Designing a minibinder for a Pseudidiomarina phosphohistidine phosphatase

A histidine with arginines close by marks one end of the binding site on this phosphohistidine phosphatase from Pseudidiomarina. Facing it is a 64-residue minibinder with three helices.

Target: MILYIMRHGDAEPAQALSADAIRPLSDDGEEEVLRSTEWLATELKAADAGGLDLLICSPYVRARQTAAIIESKISVERQLQNNDVTPDGDPAVFADWLFTQLPQQGDPIKRVAVVSHMPFVSYLVAELDPASQPMLFQTAGIAELTLDCDKGRGRFQRMAGTEPDWK

Starting binder: QFDLNDKIDRAIYYLFKRFYEIRKAARKNGLSKDELKEFFEILKEFVKKLLKENGEEERYYYLF

Folding the sequences together gives this model.
Amino acid sequence: MILYIMRHGDAEPAQALSADAIRPLSDDGEEEVLRSTEWLATELKAADAGGLDLLICSPYVRARQTAAIIESKISVERQLQNNDVTPDGDPAVFADWLFTQLPQQGDPIKRVAVVSHMPFVSYLVAELDPASQPMLFQTAGIAELTLDCDKGRGRFQRMAGTEPDWK
Amino acid sequence: QFDLNDKIDRAIYYLFKRFYEIRKAARKNGLSKDELKEFFEILKEFVKKLLKENGEEERYYYLF
């Protein structure tokens, strides 16, 4: 199974009278998400895949708008919102849900994407891959992991065009 | 966007990493879901202070 972990695109800043959850994508954020979606579409095509089996997103507007752009360009079999992938979400709870729910479907789920926020996306990589440290996500950044559902863990493969540069 | 050649971005990265480690240890010691959420509020306070002290407070509103 392949998991794509995506941070939402750039969003309008928080406003004093607005809840954080309703901050929309900026114009730049929509463009970023389109570019990352094209990368993902290219990867799926290179793997001879028809699309995503499951697309999960945070209920926050910026994550839902990001997911909607993905759905406009990539075939998605099933889409859900998940309340545990918010900025303050618990990556261990989500990982447990993912491994306990996915094996119980009739057709095998091969490719899953989750659209979420910093720091959650960073912590989820580290939760799934014992060899990984938390890493920074750019807005619209996508981490690809291979999952071993029998062992309940994964391996980080790559970030879409954004590797941390440490010296 | 983040650049680890930038001193401030490295400091933000270090804060996220340290808070993950502390939160993970706290969960292992049986802290509740609500107690663990307090670590996120503290993380936000530290990130906001770091940015403010470096003249970049506006950037805080784009990070999460």

Every structure here, and every gain, loss or tie, is estimated by computer rather than measured. Each round swaps binder residues in the working design, the best so far, and is judged against it.

What does D9A+F16H do to predicted binding? On the first helix, D9 grazes target L136, while F16 rests against target M118, P119 and L136 and hydrogen-bonds to Y123 through its backbone.

Result: Decline, and a large one. The model finds no reliable placement. Histidine is probably too polar for this greasy patch, though D9A may contribute.

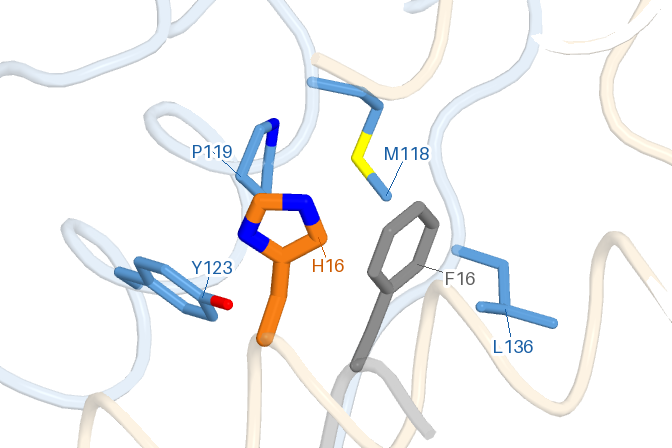
F16H beside target M118, P119, Y123 and L136, with the old side chain gray, the new one orange and target residues blue. Each close-up shows one of several predicted models, with close polar atoms joined by dashes; only those that persist from model to model count as bonds in the text.

Could you say whether N5K+F40R improves predicted affinity? Loop residue N5 has no lasting target contact, and F40, on the second helix, lies against target P87, D88 and P119.

Result: No, it drops sharply, leaving no trustworthy pose. Arginine may be a poor substitute for a ring between prolines, but neither swap is tested alone.

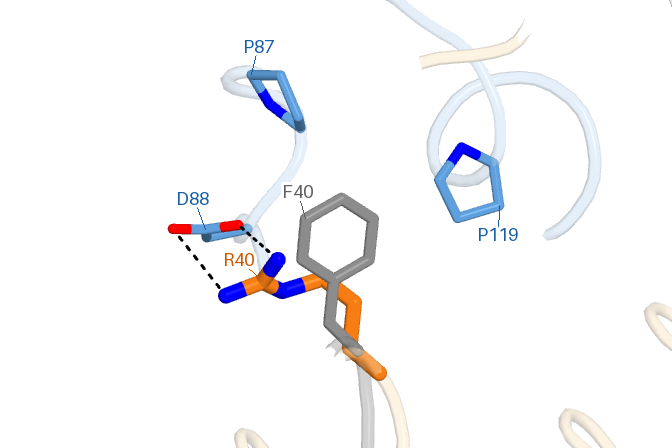
F40R with target P87, D88 and P119.

How does K33R look for binding? K33, on the second helix, forms a salt bridge with target D84.

Result: Unremarkable, with predicted binding about the same. Arginine keeps the positive charge and the bridge, and the working design stays as it is.

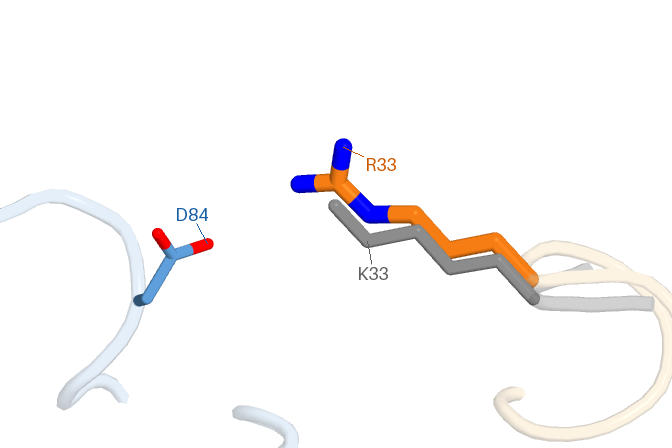
K33R with target D84.

What verdict describes the predicted effect of F2T+F16W? Loop residue F2 touches target L136, F137 and Q138, and F16 sits among target M118, P119 and L136.

Result: Decline, a steep one, with no dependable pose. Threonine may cover too little surface, tryptophan may crowd its patch, or both.

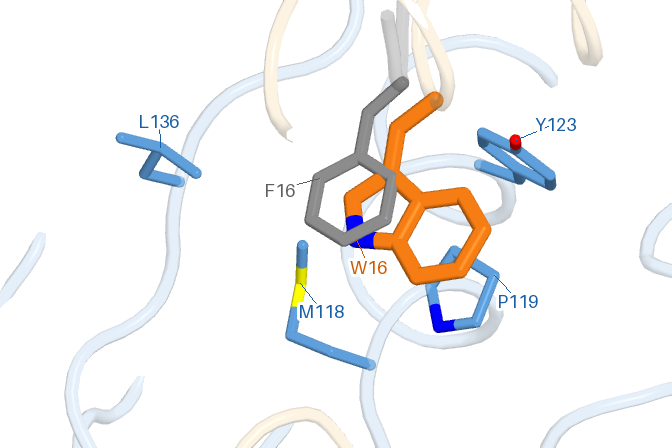
F16W with target M118, P119, Y123 and L136.

Would N5L+K33I raise predicted affinity? N5 has no steady partner, and K33 pairs with target D84.

Result: No, it falls a long way, and the binder cannot be placed with confidence. Isoleucine cannot form a salt bridge, but the role of each swap is unresolved.

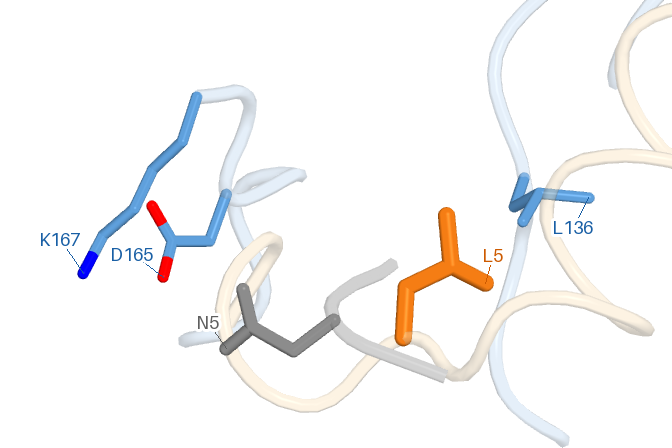
N5L, laid onto the earlier design's pose, near target L136, D165 and K167.

What are the prospects for R23L? Binder R23, on the first helix, leans on target D90 and forms a salt bridge with it.

Result: Promising, as predicted binding improves. Leucine meets target P91, binder L36 reaches target D90, and binder Y20 hydrogen-bonds to the backbone of target E127. Binder K44 takes over from K37 in pairing with target D88, while K33 loses its bridge. A compact nonpolar side chain seems to let the helices settle better. R23L joins the working design.

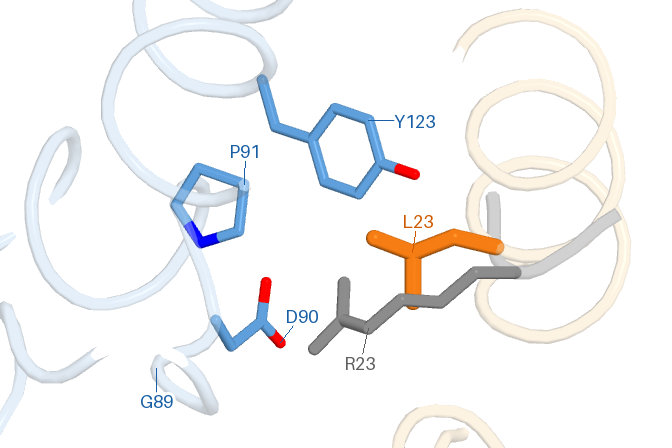
R23L with target G89, D90, P91 and Y123.

How does F19M+L43I affect predicted binding? F19, on the first helix, brushes target Y123, and L43, on the second, brushes target P119 and Y123.

Result: Decline. M19 still skims target Y123, but I43 has no steady contact, and binder L36 and K44 lose target D90 and D88. The swaps may alter how the binder's helices fit together.

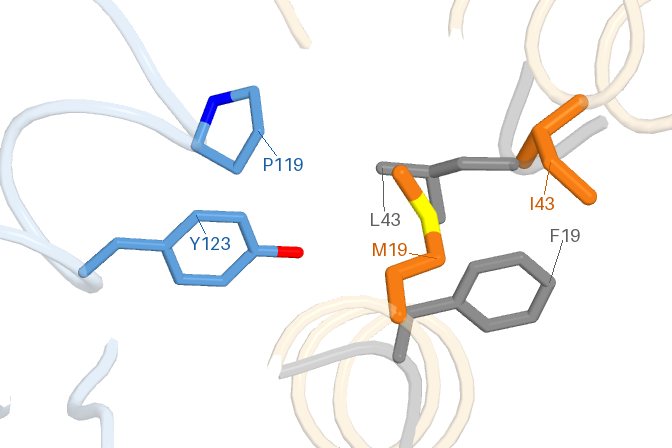
L43I+F19M with target P119 and Y123.

Can you tell whether F19Y improves predicted affinity? It adds a hydroxyl to the ring that only grazes target Y123.

Result: No, it drops. Tyrosine makes fuller contact with target Y123, yet the same L36 and K44 contacts vanish. A local gain apparently comes at the expense of the second helix.

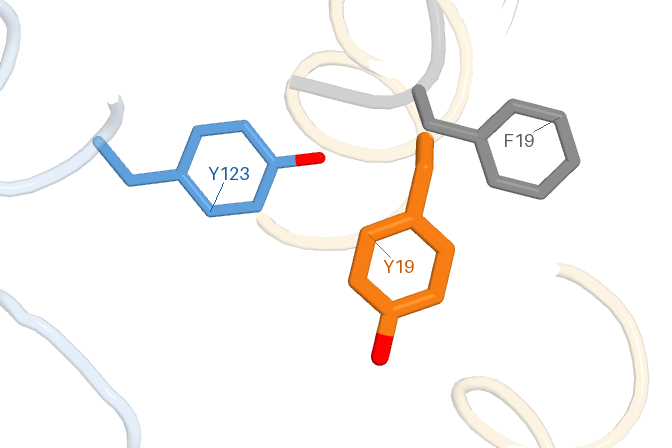
F19Y with target Y123.

How does L36A look? L36, on the second helix, rests against target D90.

Result: Very poor, with predicted binding far weaker and no reliable pose. Leucine's bulk probably supports the interface, the binder's own fold, or both.

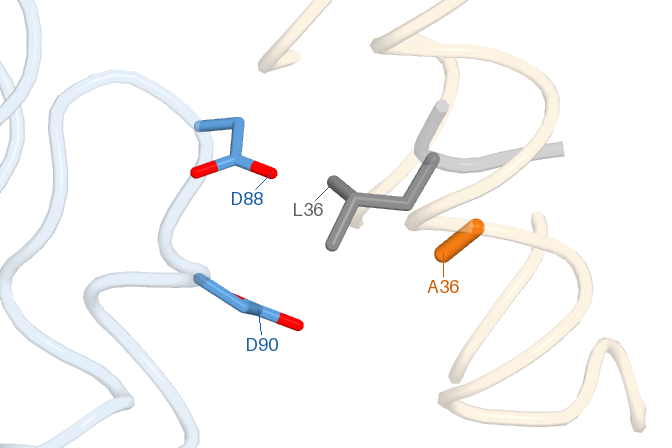
L36A with target D88 and D90.

Which word sums up the predicted effect of L23W+F64L? L23 touches target P91. The terminal F64 lies against target P119, its backbone bonded to target R62.

Result: Decline, a large one. W23 touches target D90 and P91, while L64 bonds to target H8 and R62 but leaves P119. The binder's L36 and K44 contacts go too. Excess bulk at 23 or the missing ring at 64 could be responsible.

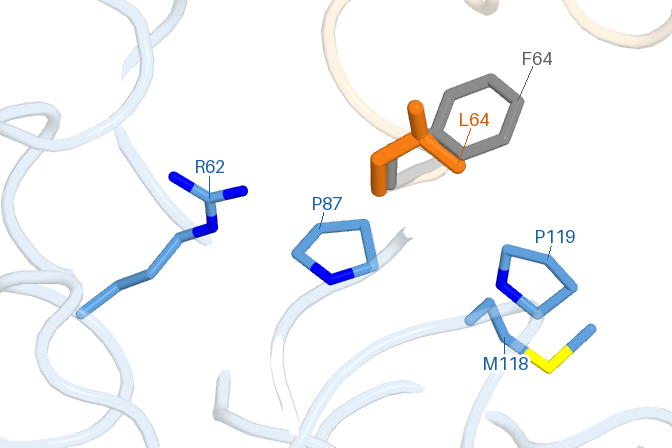
F64L with target R62, P87, M118 and P119.

Would you expect Y62S+L63I to improve affinity? Both third-helix residues hydrogen-bond to target R7 through the backbone, and Y62 also touches target P13.

Result: Yes, predicted affinity improves. Both backbone bonds survive, and binder Y61 now lies against target P13 and R23, although K44 loses its salt bridge. The small serine may give Y61 room, but the credit belongs to the pair. Both swaps are kept.

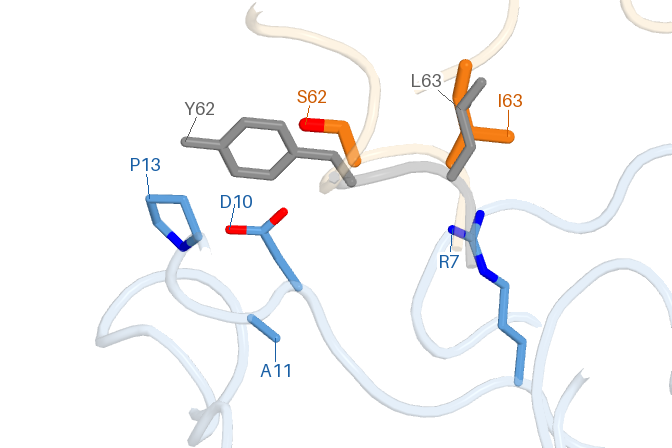
Y62S+L63I with target R7, D10, A11 and P13.

What is the outlook for F64H? The F64 ring sits against target P119.

Result: Very poor, as predicted binding deteriorates sharply and no convincing pose remains. This position seems to need a larger, less polar ring than histidine's.

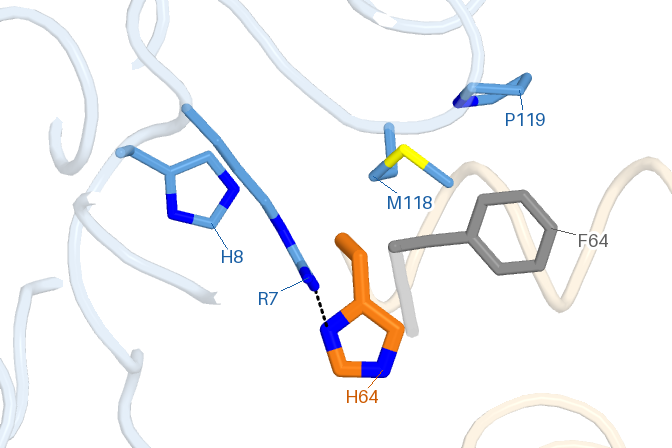
F64H with target R7, H8, M118 and P119.

What is predicted for L36P+F39Y? On the second helix, L36 contacts target D90 and F39 skims target Y123.

Result: Decline. P36 still reaches target D90, while Y39 has no steady partner. Proline tends to distort helices, which may matter, though F39Y could share the blame.

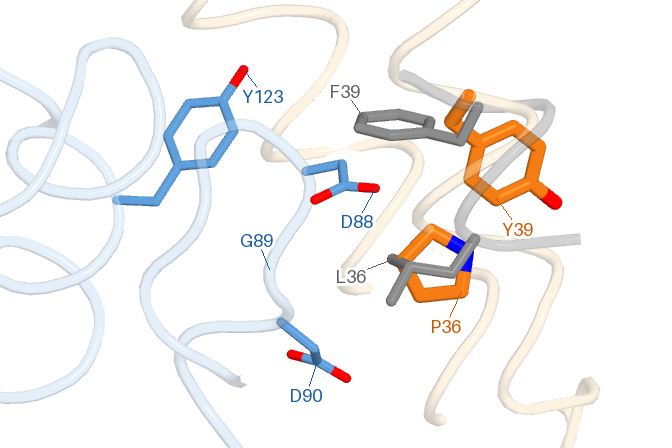
L36P+F39Y with target D88, G89, D90 and Y123.

Does D9S+F64H improve predicted affinity? D9 lightly touches target L136, and F64 rests on target P119.

Result: No, it falls steeply, again without a reliable pose. F64H does this by itself, so the round says little about D9S.

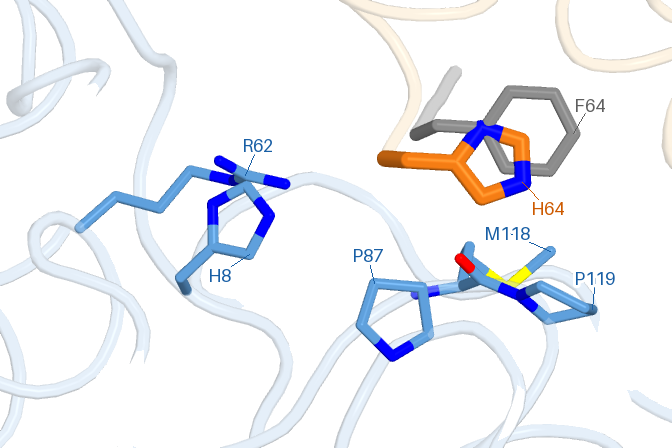
F64H with target H8, R62, P87, M118 and P119.

How does Y13W+F19V look for binding? Y13, on the first helix, touches target L136, and F19 grazes target Y123.

Result: Very poor, with a large predicted loss. W13 spreads over target M118, P134, M135 and L136, but binder F2, F16 and K17 lose contact with target F137, L136 and P134, respectively. Tryptophan may displace its neighbors, and valine may underfill position 19.

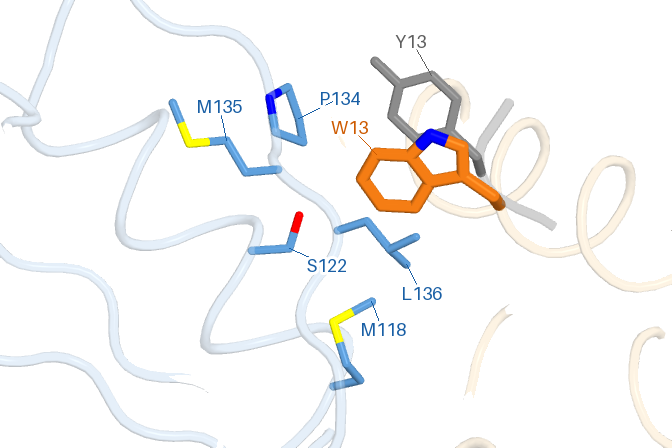
Y13W with target M118, S122, P134, M135 and L136.

What verdict fits the predicted effect of Y20L+Y61F? Binder Y20, on the first helix, touches target Y123, A126 and P134 and hydrogen-bonds to E127. Binder Y61 lies against target P13, A14 and R23.

Result: Decline, a severe one. L20 keeps the nonpolar contacts but loses the bonds to target E127, while F61 shifts from target P13 toward L17 and D20. Both swaps remove a hydroxyl, and the lost bonding to E127 is a plausible cause.

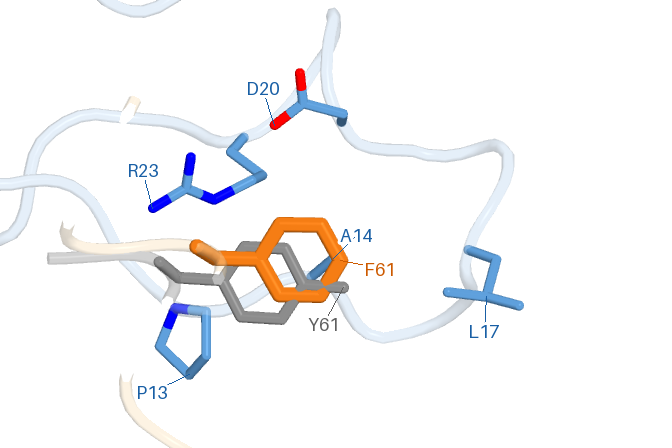
Y61F with target P13, A14, L17, D20 and R23.

Could you tell whether Q1N+Y13L improves predicted affinity? Q1, at the binder's tip, hydrogen-bonds to target E32 and T139 and touches Q138. Y13 contacts target L136.

Result: Yes, it improves. N1 gives up target E32 but bonds to both the side chain and backbone of T139, and L13 touches target M135 as well as L136. Binder K44 regains target D88, although binder E41 brings a like charge near it. Shorter side chains may fit more snugly here. The pair is carried forward.

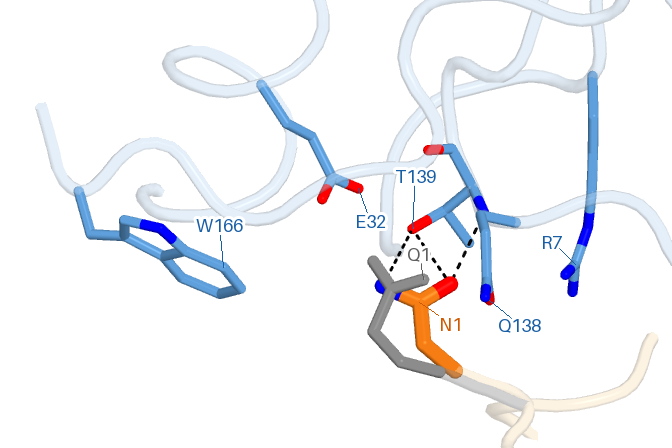
Q1N with target R7, E32, Q138, T139 and W166.

How does F2Y+F16A look? F2 lies against target L136 and F137, and F16 against target M118, P119 and L136.

Result: Very poor, with predicted binding much weaker. Y2 keeps the contacts of F2, whereas A16 retains only the backbone bond to target Y123. Losing the ring at 16 is the likelier cause, though it is not isolated.

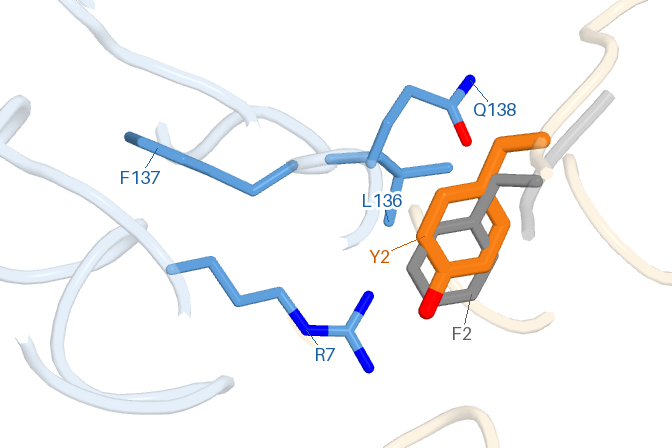
F2Y with target R7, L136, F137 and Q138.

The best design carries Q1N+Y13L+R23L+Y62S+L63I. It has a confidently modelled interface and is predicted to bind far better than the start.

Final binder: NFDLNDKIDRAILYLFKRFYEILKAARKNGLSKDELKEFFEILKEFVKKLLKENGEEERYYSIF

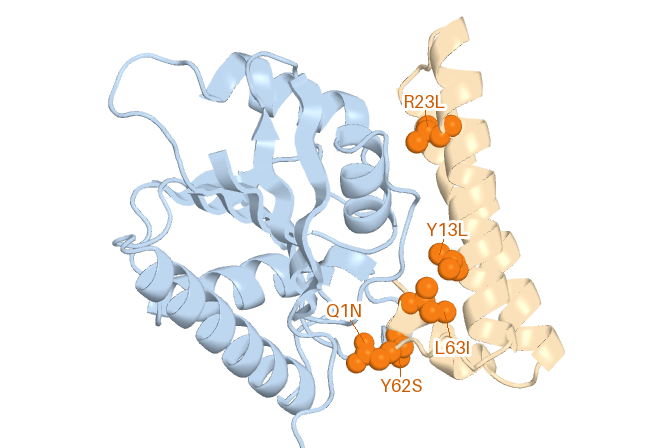
The final complex, with the target pale blue, the binder pale orange and side chains that differ from the start as orange spheres.

The predictions favor a nonpolar center, with binder F16, F40 and F64 gathered around target P119, and binder F2 and L13 along target L136. They favor leucine at binder 23 and 36, near target Y123 and D90, and phenylalanine at 19 despite its light contact. Around this center, binder Y20 bonds to target E127, N1 bonds to target T139, and R27 and K44 offer positive charge to target D90 and D88. At the tail, the favored S62 and I63 hold target R7 through the backbone while binder Y61 covers target P13.

The predictions disfavor histidine at binder 64, alanine at 36 and tyrosine at 19, each tested alone. Paired swaps also caution against replacing F16, F40 or Y20, or putting tryptophan at 13 or 23. A side chain that touches more of this target can still belong to a design predicted to bind less well.